The binder covers a mixed surface on a head-tail adaptor protein from Marivivens: a largely nonpolar stretch near the N-terminus, a tryptophan on a strand, and charged residues in and beside the loops. All structures and binding effects here are model predictions, and experiments might show something different.

Target: MKAPVLNTPLTLQTRTRTPDDAGGYAEGWSDVATVWAAVDARASASGTSLRIMARNDVRPALHDRILSGGRTYTINAVADAQRGFLLCFAKEDT

Starting antibody Fv: VH: QVQLQQPGAELVKPGASVKLSCKASGYNFEQFNVHWVKQRPGHGLEWIGEIDTVTGKPNYNEKIQKKATLTADKSSSTAFMQLSSLTSEDSAVYYCARLTVYPSRAVWGAGTTVTVSS VL: DILLTQSPAILSVSPGERVSFSCRASQSVQRLLHWYQQRTNGSPRLLIKYISTSVSGIPSRFSGSGSGTDFTLSINSVESEDIANYYCQQGFHDARTFGSGTKLEIK

Predicted starting complex, target first:
């Protein structure tokens, strides 16, 4: 098996909730890590889906967000891949 | 204020075991592996292994004799390394670390100095 | 089975001089090569990540370059606080590996 080529920098983000002055919350995103990955993009009628392979020392959570190329993608699956790597799937936000 | 807290020192007799702790605070413990690194006096850094804090699955450095058993307790945000069958060559500083480069920095504990002596 | 070889083992320079630290990998580590500083009695501190990316809070005199198997850490004007050991570390292969280290001394 040929080692993946980790040539694409991605920003992994997680949802935040910050108290507002009215007793509720403002929602936003904070950076978790810069992740160098092998990315395979596939277009469909509903937008672009990403298949992401990266080292397994950061584990994305479901519904975390990927920022890449000015676009955002929501993570909908995370799986172990070959030894020491994670496979992550994300779909472009509408 | 991301931190990994380790006890400062452990004195252990030859042949015994010791369990070192590494308590995380200020970040999501379950999102990052915890790594362990050995440094003998006057020597460089030697990677021992890592623990997946979600699955509990360890990954060990296969090039060195196994002395360590890695575990994690999600409820206390604490990683552990048990060292067994200790000899004087196991006297070293043992660091825990989050080696994943978070946007600005990696995080290291202050290290636990293990001294094996009769 | 990856080896990170740092050379030289000891660098001895005067304050204000430019210094470069070499790290060579026995196999490609792609971009997952990081540099650490360790002062006497201290924990390692990340200086440069992903070959050349600056780390917040690290003086701008530190920079990194290289690709694949051949990497360099540079200090463009050495200060006395830079006395330390310097290590490269790779995060691509399954077993993480630290380099052999280079000690920086100031005359």
């Amino acid at each position: 098996m040929k080692a993946p080529v980790l040539n694409t920098p991605l920003t992994l983000q997680t949802r935040t909730r910050t108290p507002d002055d009215a007793g509720g919350y403002a929602e936003g995103w904070s950076d978790v890590a810069t992740v160098w990955a092998a990315v395979d993009a596939r277009a469909s009628a509903s937008g672009t889906s990403l298949r992401i392979m990266a080292r397994n020392d950061v584990r994305p959570a479901l519904h975390d967000r990927i920022l890449s190329g000015g676009r955002t993608y929501t993570i909908n699956a995370v799986a172990d891949a070959q030894r020491g790597f994670l496979l992550c799937f994300a779909k472009e936000d509408t | 204020q991301v931190q990994l807290q380790q006890p400062g020192a452990e004195l252990v007799k030859p042949g015994a075991s010791v369990k070192l702790s590494c308590k995380a605070s200020g970040y999501n413990f379950e999102q990052f592996n915890v790594h362990w690194v050995k440094q003998r006096p006057g020597h460089g850094l030697e990677w021992i292994g890592e623990i997946d804090t979600v699955t509990g699955k360890p990954n060990y450095n296969e090039k060195i004799q196994k002395k360590a058993t890695l575990t994690a307790d999600k409820s206390s945000s604490t990683a552990f390394m048990q060292l067994s069958s200790l000899t004087s060559e196991d006297s070293a500083v043992y660091y825990c670390a989050r080696l994943t480069v978070y946007p600005s920095r990696a995080v290291w504990g202050a290290g636990t100095t293990v001294t094996v002596s009769s | 089975d990856i080896l990170l070889t740092q050379s030289p083992a000891i660098l001895s320079v005067s304050p204000g001089e430019r210094v470069s630290f070499s790290c060579r990998a026995s196999q490609s580590v792609q971009r997952l090569l990081h540099w650490y500083q360790q002062r006497t009695n201290g924990s390692p501190r990340l200086l440069i990540k992903y070959i050349s990316t600056s780390v917040s809070g690290i003086p701008s005199r530190f920079s990194g370059s290289g690709s694949g198997t051949d990497f360099t850490l540079s200090i463009n004007s050495v200060e006395s606080e830079d006395i330390a050991n310097y290590y490269c570390q790779q995060g691509f292969h399954d077993a993480r590996t630290f380099g052999s280290g280079t000690k920086l001394e100031i005359k």

Numbering is sequential along each chain rather than by an antibody scheme. Binder residues are marked VH or VL, and unmarked ones belong to the target.

The starting design is our first baseline, and VL makes most of its contacts. VL Gln30 hydrogen-bonds to the backbone of Pro4 and Leu6, VL Phe92 lies against Ala3, Leu6 and Phe85, and VL Arg31 and VL Tyr50 rest on Trp36. VL Asp94 and VL Arg96 form salt bridges with Arg83 and Asp57, respectively.

VH Gln31Arg/Asn33Thr/Thr100Val is predicted to favor complex formation. In CDR-H1, VH Gln31 only grazes Arg59 and Pro60, whereas the arginine lies against Val32, hydrogen-bonds to the Arg59 backbone and pairs with Asp64. VH Thr33 turns a glancing contact into hydrogen bonds with the backbone of Asn56 and Asp57, and VH His35 and VH Glu50 gain bonds to the same loop. VH Val100, in CDR-H3, touches Asp57 less than the threonine does. I suspect the new polar network, though no substitution is isolated. All three enter the baseline.

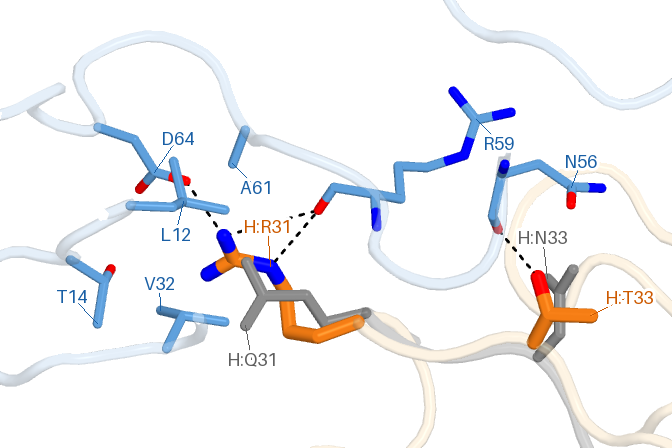
VH Gln31Arg and Asn33Thr, with old side chains in gray, new ones in orange, and target residues including Val32, Asn56, Arg59 and Asp64 in blue. Here and below, any dashes link polar atoms that lie close in one sampled model; only those that persist from model to model count as bonds in the text.

The VH Thr55Ile mutant's predicted affinity is about the same as the baseline's. This CDR-H2 threonine just brushes Arg59, and isoleucine just brushes Arg59 and Asp80. The position seems too peripheral for extra nonpolar bulk to matter, and we keep the threonine.

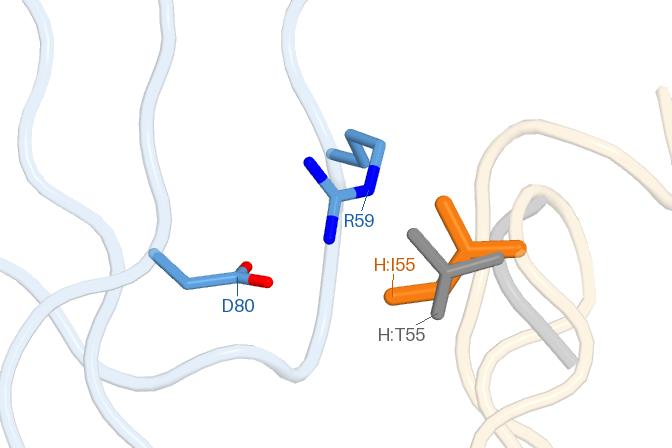
VH Thr55Ile with Arg59 and Asp80.

With VH Arg31Ile/VL Arg31Tyr, modelled binding drops sharply. The isoleucine keeps the main-chain bond to Arg59 and lies against Val32 and Val58, but cannot pair with Asp64. The tyrosine, in CDR-L1, still meets Trp36 and adds Asn7. The lost salt bridge is the likelier cause, and neither substitution is kept.

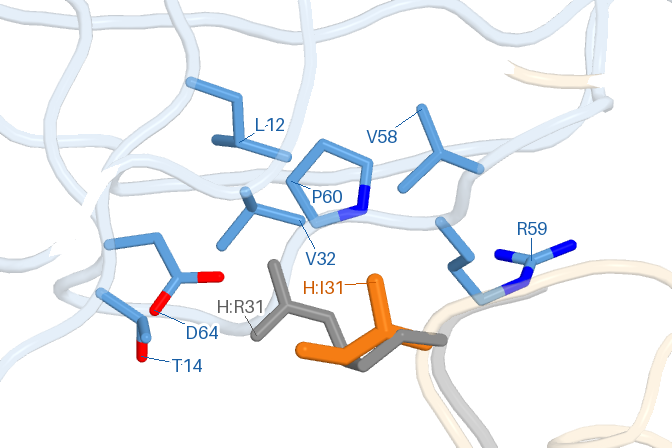
VH Arg31Ile with Val32, Val58, Arg59 and Asp64.

VL Leu32Phe strengthens the predicted interaction. Both side chains sit against Leu6 from CDR-L1, and the only new contact is a distant one, a hydrogen bond from VH Arg31 to Thr14. The ring may fill this nonpolar space better, although the contacts alone don't show that. The phenylalanine joins the baseline.

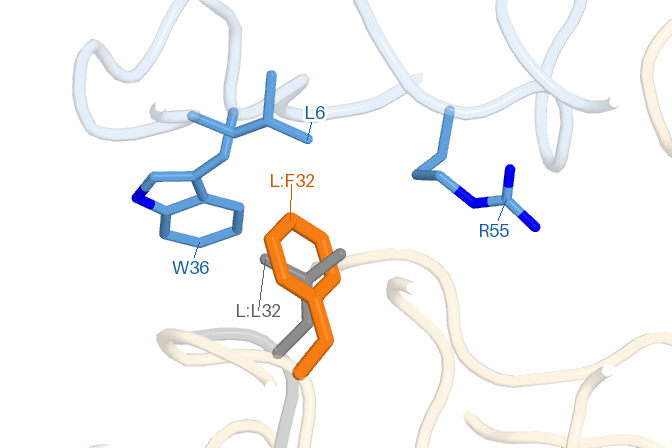
VL Leu32Phe with Leu6, Trp36 and Arg55.

VH Asp52Phe is expected to disfavor complex formation. This CDR-H2 aspartate forms a salt bridge with Arg59, while sitting near the like-charged Asp80. Phenylalanine removes both interactions and leans on Asn56 instead. The salt bridge is apparently worth more than the repulsion costs, so the aspartate stays.

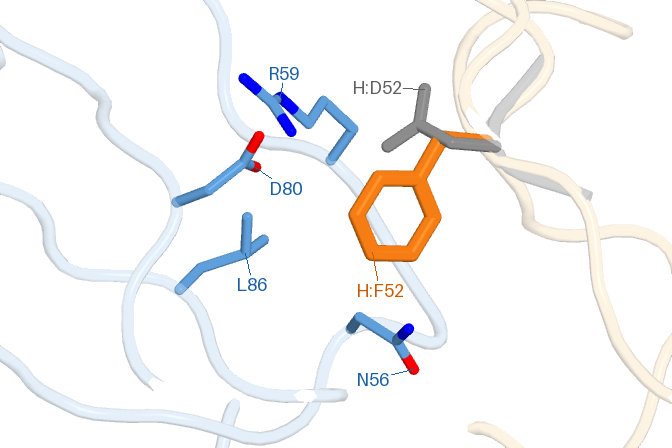
VH Asp52Phe with Asn56, Arg59 and Asp80.

For VH Tyr102Asp, computed affinity is far below the baseline's. The CDR-H3 tyrosine lies on Thr34 and bonds to it backbone to backbone, while aspartate finds no lasting contact. VL Tyr50 also leaves Trp36. A short, charged side chain probably cannot settle the loop against this strand, and we drop it.

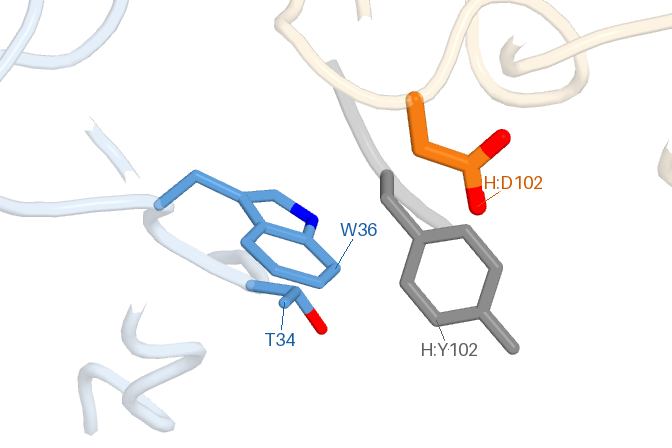
VH Tyr102Asp with Thr34 and Trp36.

Predicted binding falls steeply with VH Thr33Asn/VL Phe32Glu. The restored asparagine makes the same backbone hydrogen bonds as the threonine, although VH His35 and VH Glu50 lose theirs to Asp57 and Asn56. The glutamate scarcely reaches Leu6 or Trp36. Placing a carboxylate among those nonpolar groups looks like the larger problem, but both may contribute, and the baseline stands.

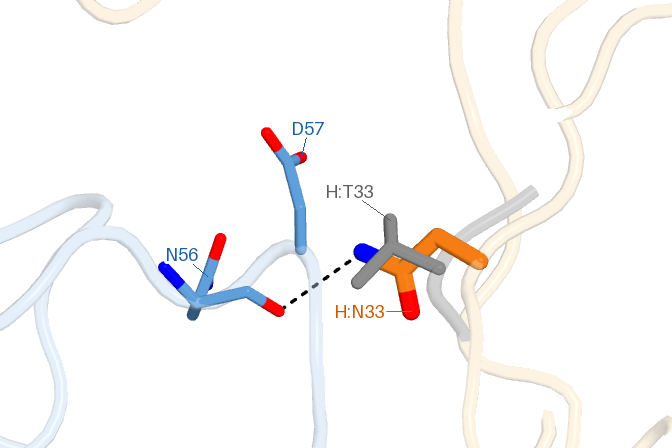
VH Thr33Asn with Asn56 and Asp57.

VH Tyr102Leu/Pro103Tyr/VL Tyr50Trp leaves the modelled interaction much as it is. The leucine keeps the backbone bond to Thr34 and spreads onto Pro9, Val35 and Trp36. The new tyrosine rests on Thr34, whereas the proline rests on Ala33, and the CDR-L2 tryptophan takes over the contact with Trp36. Taken with the aspartate result, this suggests that VH 102 needs nonpolar bulk more than a ring. None of the three is carried forward.

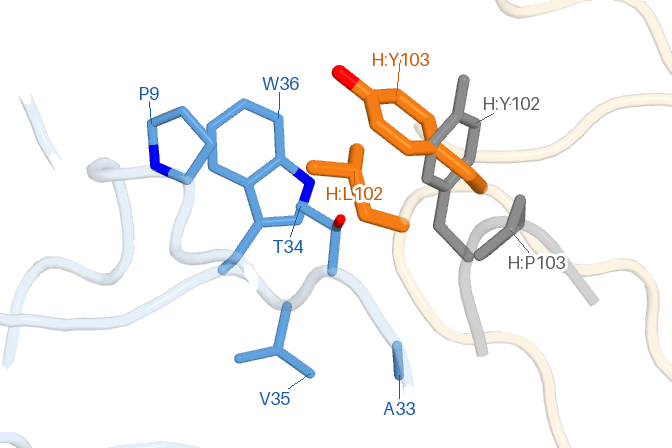
VH Tyr102Leu and Pro103Tyr with Pro9, Ala33, Thr34, Val35 and Trp36.

VH Arg31Asn/Phe32Lys is predicted to disfavor the complex strongly. Neither new residue holds on to the target, so the arginine's links to Thr14, Val32, Arg59 and Asp64 disappear, along with the phenylalanine's contact with Val58. VH Thr33 and VH His35 also lose bonds to Asp57. CDR-H1 seems to loosen as a unit, and the mutant is set aside.

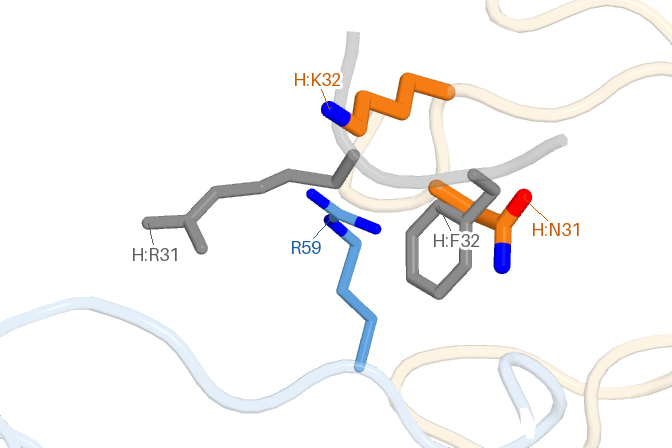
VH Arg31Asn and Phe32Lys with Arg59, the old binder laid onto the new pose.

The VH Arg31Tyr/VL Gln30Ile/Arg31Trp mutant's expected affinity is much lower than the baseline's. It cannot be placed reliably on the target, so there are no new contacts to read. On chemistry alone, tyrosine cannot form the Asp64 salt bridge, and isoleucine lacks the amide that suits the backbone of Pro4 and Leu6. The tryptophan's effect beside Trp36 is unknown. We keep none of them.

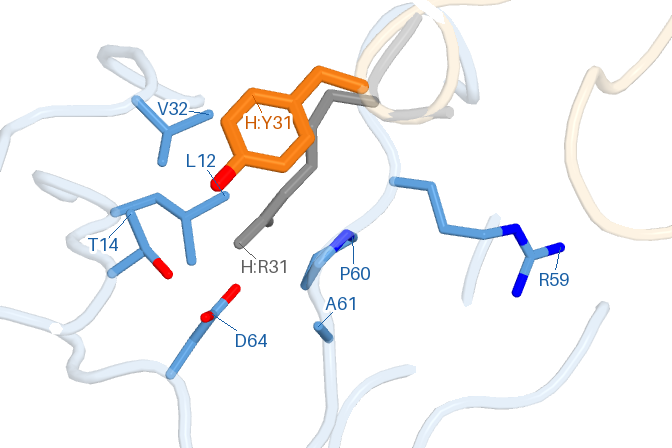
VH Arg31Tyr laid onto the earlier design's pose, with Thr14, Val32, Arg59 and Asp64.

With VH Glu50Thr/VL Phe32Leu, computed binding goes down. The shorter threonine, in CDR-H2, loses the glutamate's hydrogen bond to Asn56, and VH Thr33 loses its bond there too. Leucine still touches Leu6, but this reverses an earlier gain and may account for part or all of the decline. The baseline is unchanged.

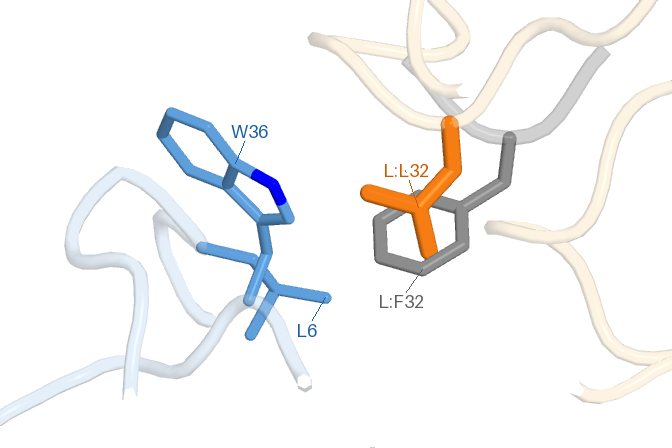
VL Phe32Leu with Leu6 and Trp36.

VH Arg31Lys/VL Phe92Leu has little effect on the predicted interaction. Lysine gives up the Thr14 bond but preserves the Val32 contact, the main-chain bond to Arg59 and the Asp64 salt bridge. The CDR-L3 leucine loses Phe85 while still covering Ala3 and Leu6. Since every mutant that replaces VH Arg31 with a neutral residue fares badly, I infer that the charge matters most, though each has other substitutions too. We stay with the baseline.

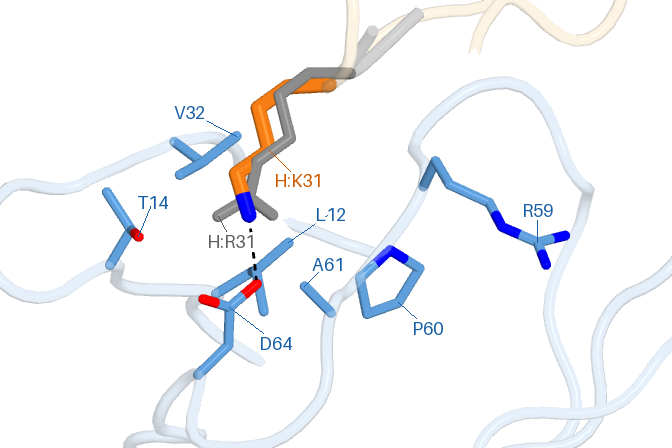
VH Arg31Lys with Thr14, Val32, Arg59 and Asp64.

VH Val101Met/VL Arg96Trp is expected to work against complex formation. The CDR-H3 valine sits on Asp57 and Val58, and the CDR-L3 arginine bonds to Asn56 and pairs with Asp57. Neither replacement makes a stable contact. Removing the positive charge near Arg55 apparently does not offset these losses, and both substitutions are dropped.

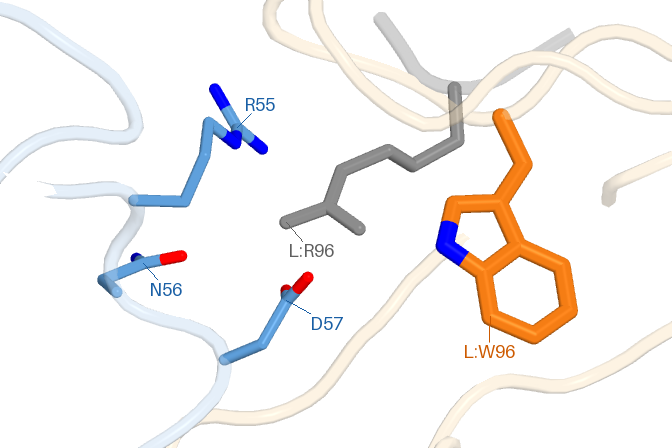
VL Arg96Trp with Arg55, Asn56 and Asp57.

For VH Thr55Gln/VL His93Thr, predicted affinity is lower than the baseline's. Glutamine, like the threonine it replaces, only skims Arg59. In CDR-L3, VL Thr93 gains a backbone hydrogen bond to Arg55, which the histidine hardly reaches. These contacts don't explain the decline, and we leave the pair behind.

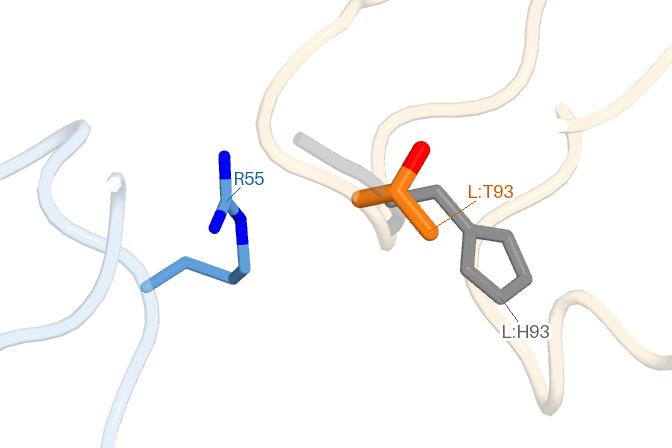
VL His93Thr with Arg55.

Modelled binding falls a long way with VH Val101Ser/VL Gln30Ile/Asp94Trp. Serine loses the valine's contacts with Asp57 and Val58. Isoleucine forfeits the hydrogen bonds to Pro4 and Leu6, only brushing Pro4 and Asn7. The CDR-L3 tryptophan still lies against Arg83 but has no charge to complement it. Any of these could contribute, and none is retained.

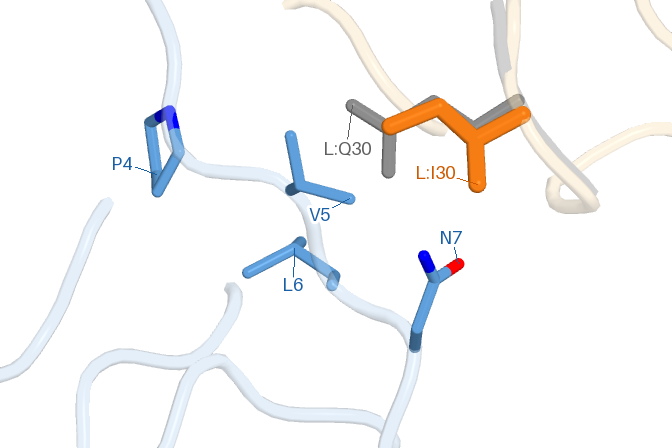
VL Gln30Ile with Pro4, Val5, Leu6 and Asn7.

VH Leu99Phe/Pro103Ser strengthens the computed interaction. Both lie in CDR-H3, where the leucine has no persistent contact and phenylalanine only just reaches Asp57. Serine trades the proline's contact with Ala33 for main-chain and side-chain hydrogen bonds to the Thr34 backbone, and VH Val101 gains Val35. Unlike proline, serine has both a backbone NH and a hydroxyl to offer a strand edge, which plausibly explains the gain, though it isn't tested alone. Both enter the baseline.

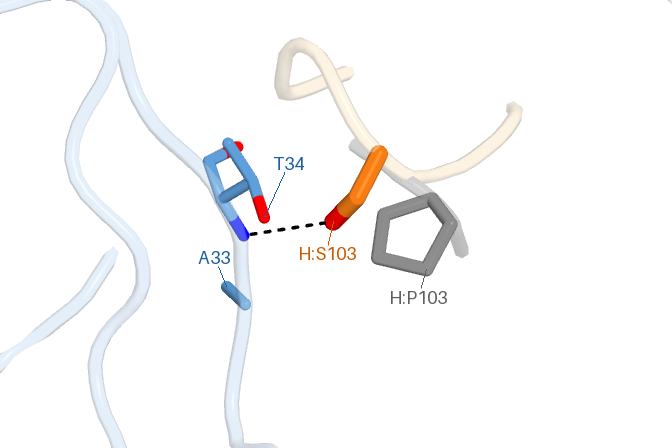
VH Pro103Ser with Ala33 and Thr34.

That makes the best design VH Gln31Arg/Asn33Thr/Leu99Phe/Thr100Val/Pro103Ser with VL Leu32Phe. It is predicted to bind far better than the starting design, and its interface is modelled with confidence.

Final design: VH: QVQLQQPGAELVKPGASVKLSCKASGYNFERFTVHWVKQRPGHGLEWIGEIDTVTGKPNYNEKIQKKATLTADKSSSTAFMQLSSLTSEDSAVYYCARFVVYSSRAVWGAGTTVTVSS VL: DILLTQSPAILSVSPGERVSFSCRASQSVQRFLHWYQQRTNGSPRLLIKYISTSVSGIPSRFSGSGSGTDFTLSINSVESEDIANYYCQQGFHDARTFGSGTKLEIK

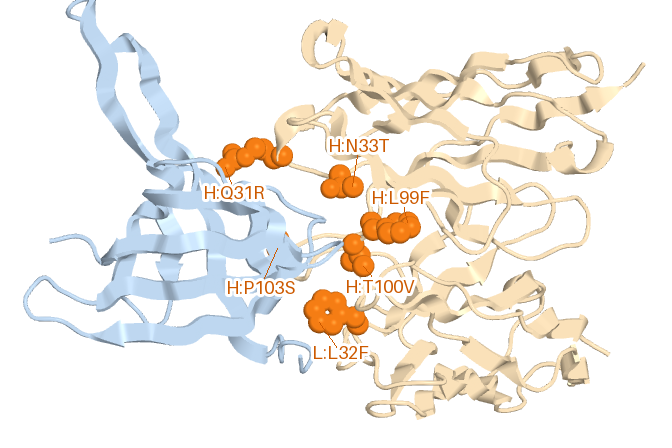
The whole final complex, with the target in pale blue, the binder in pale orange and side chains that differ from the start as orange spheres.

For this target, the predictions favor matched charges and hydrogen bonds around the Asn56–Arg59 loop. That means a long, positive side chain at VH 31 for Asp64, an aspartate at VH 52 for Arg59, and VH Thr33, VH His35, VH Glu50 and VL Arg96 around Asn56 and Asp57. Arg83 is met by the acidic VL Asp94 and, from the framework, VH Glu62.

On the strand from Thr34 to Trp36, they favor valine at VH 101, a bulky, largely nonpolar residue at VH 102 and a small hydrogen-bonding one at VH 103, with an aromatic at VL 50 against Trp36. The N-terminal stretch suits glutamine at VL 30 for its backbone, and phenylalanine at VL 32 and a nonpolar residue at VL 92 for Leu6. The changes to avoid are acids at VH 102 or VL 32, and trading a salt bridge or hydrogen bond for nonpolar bulk, bearing in mind that much of this rests on mutants with several substitutions.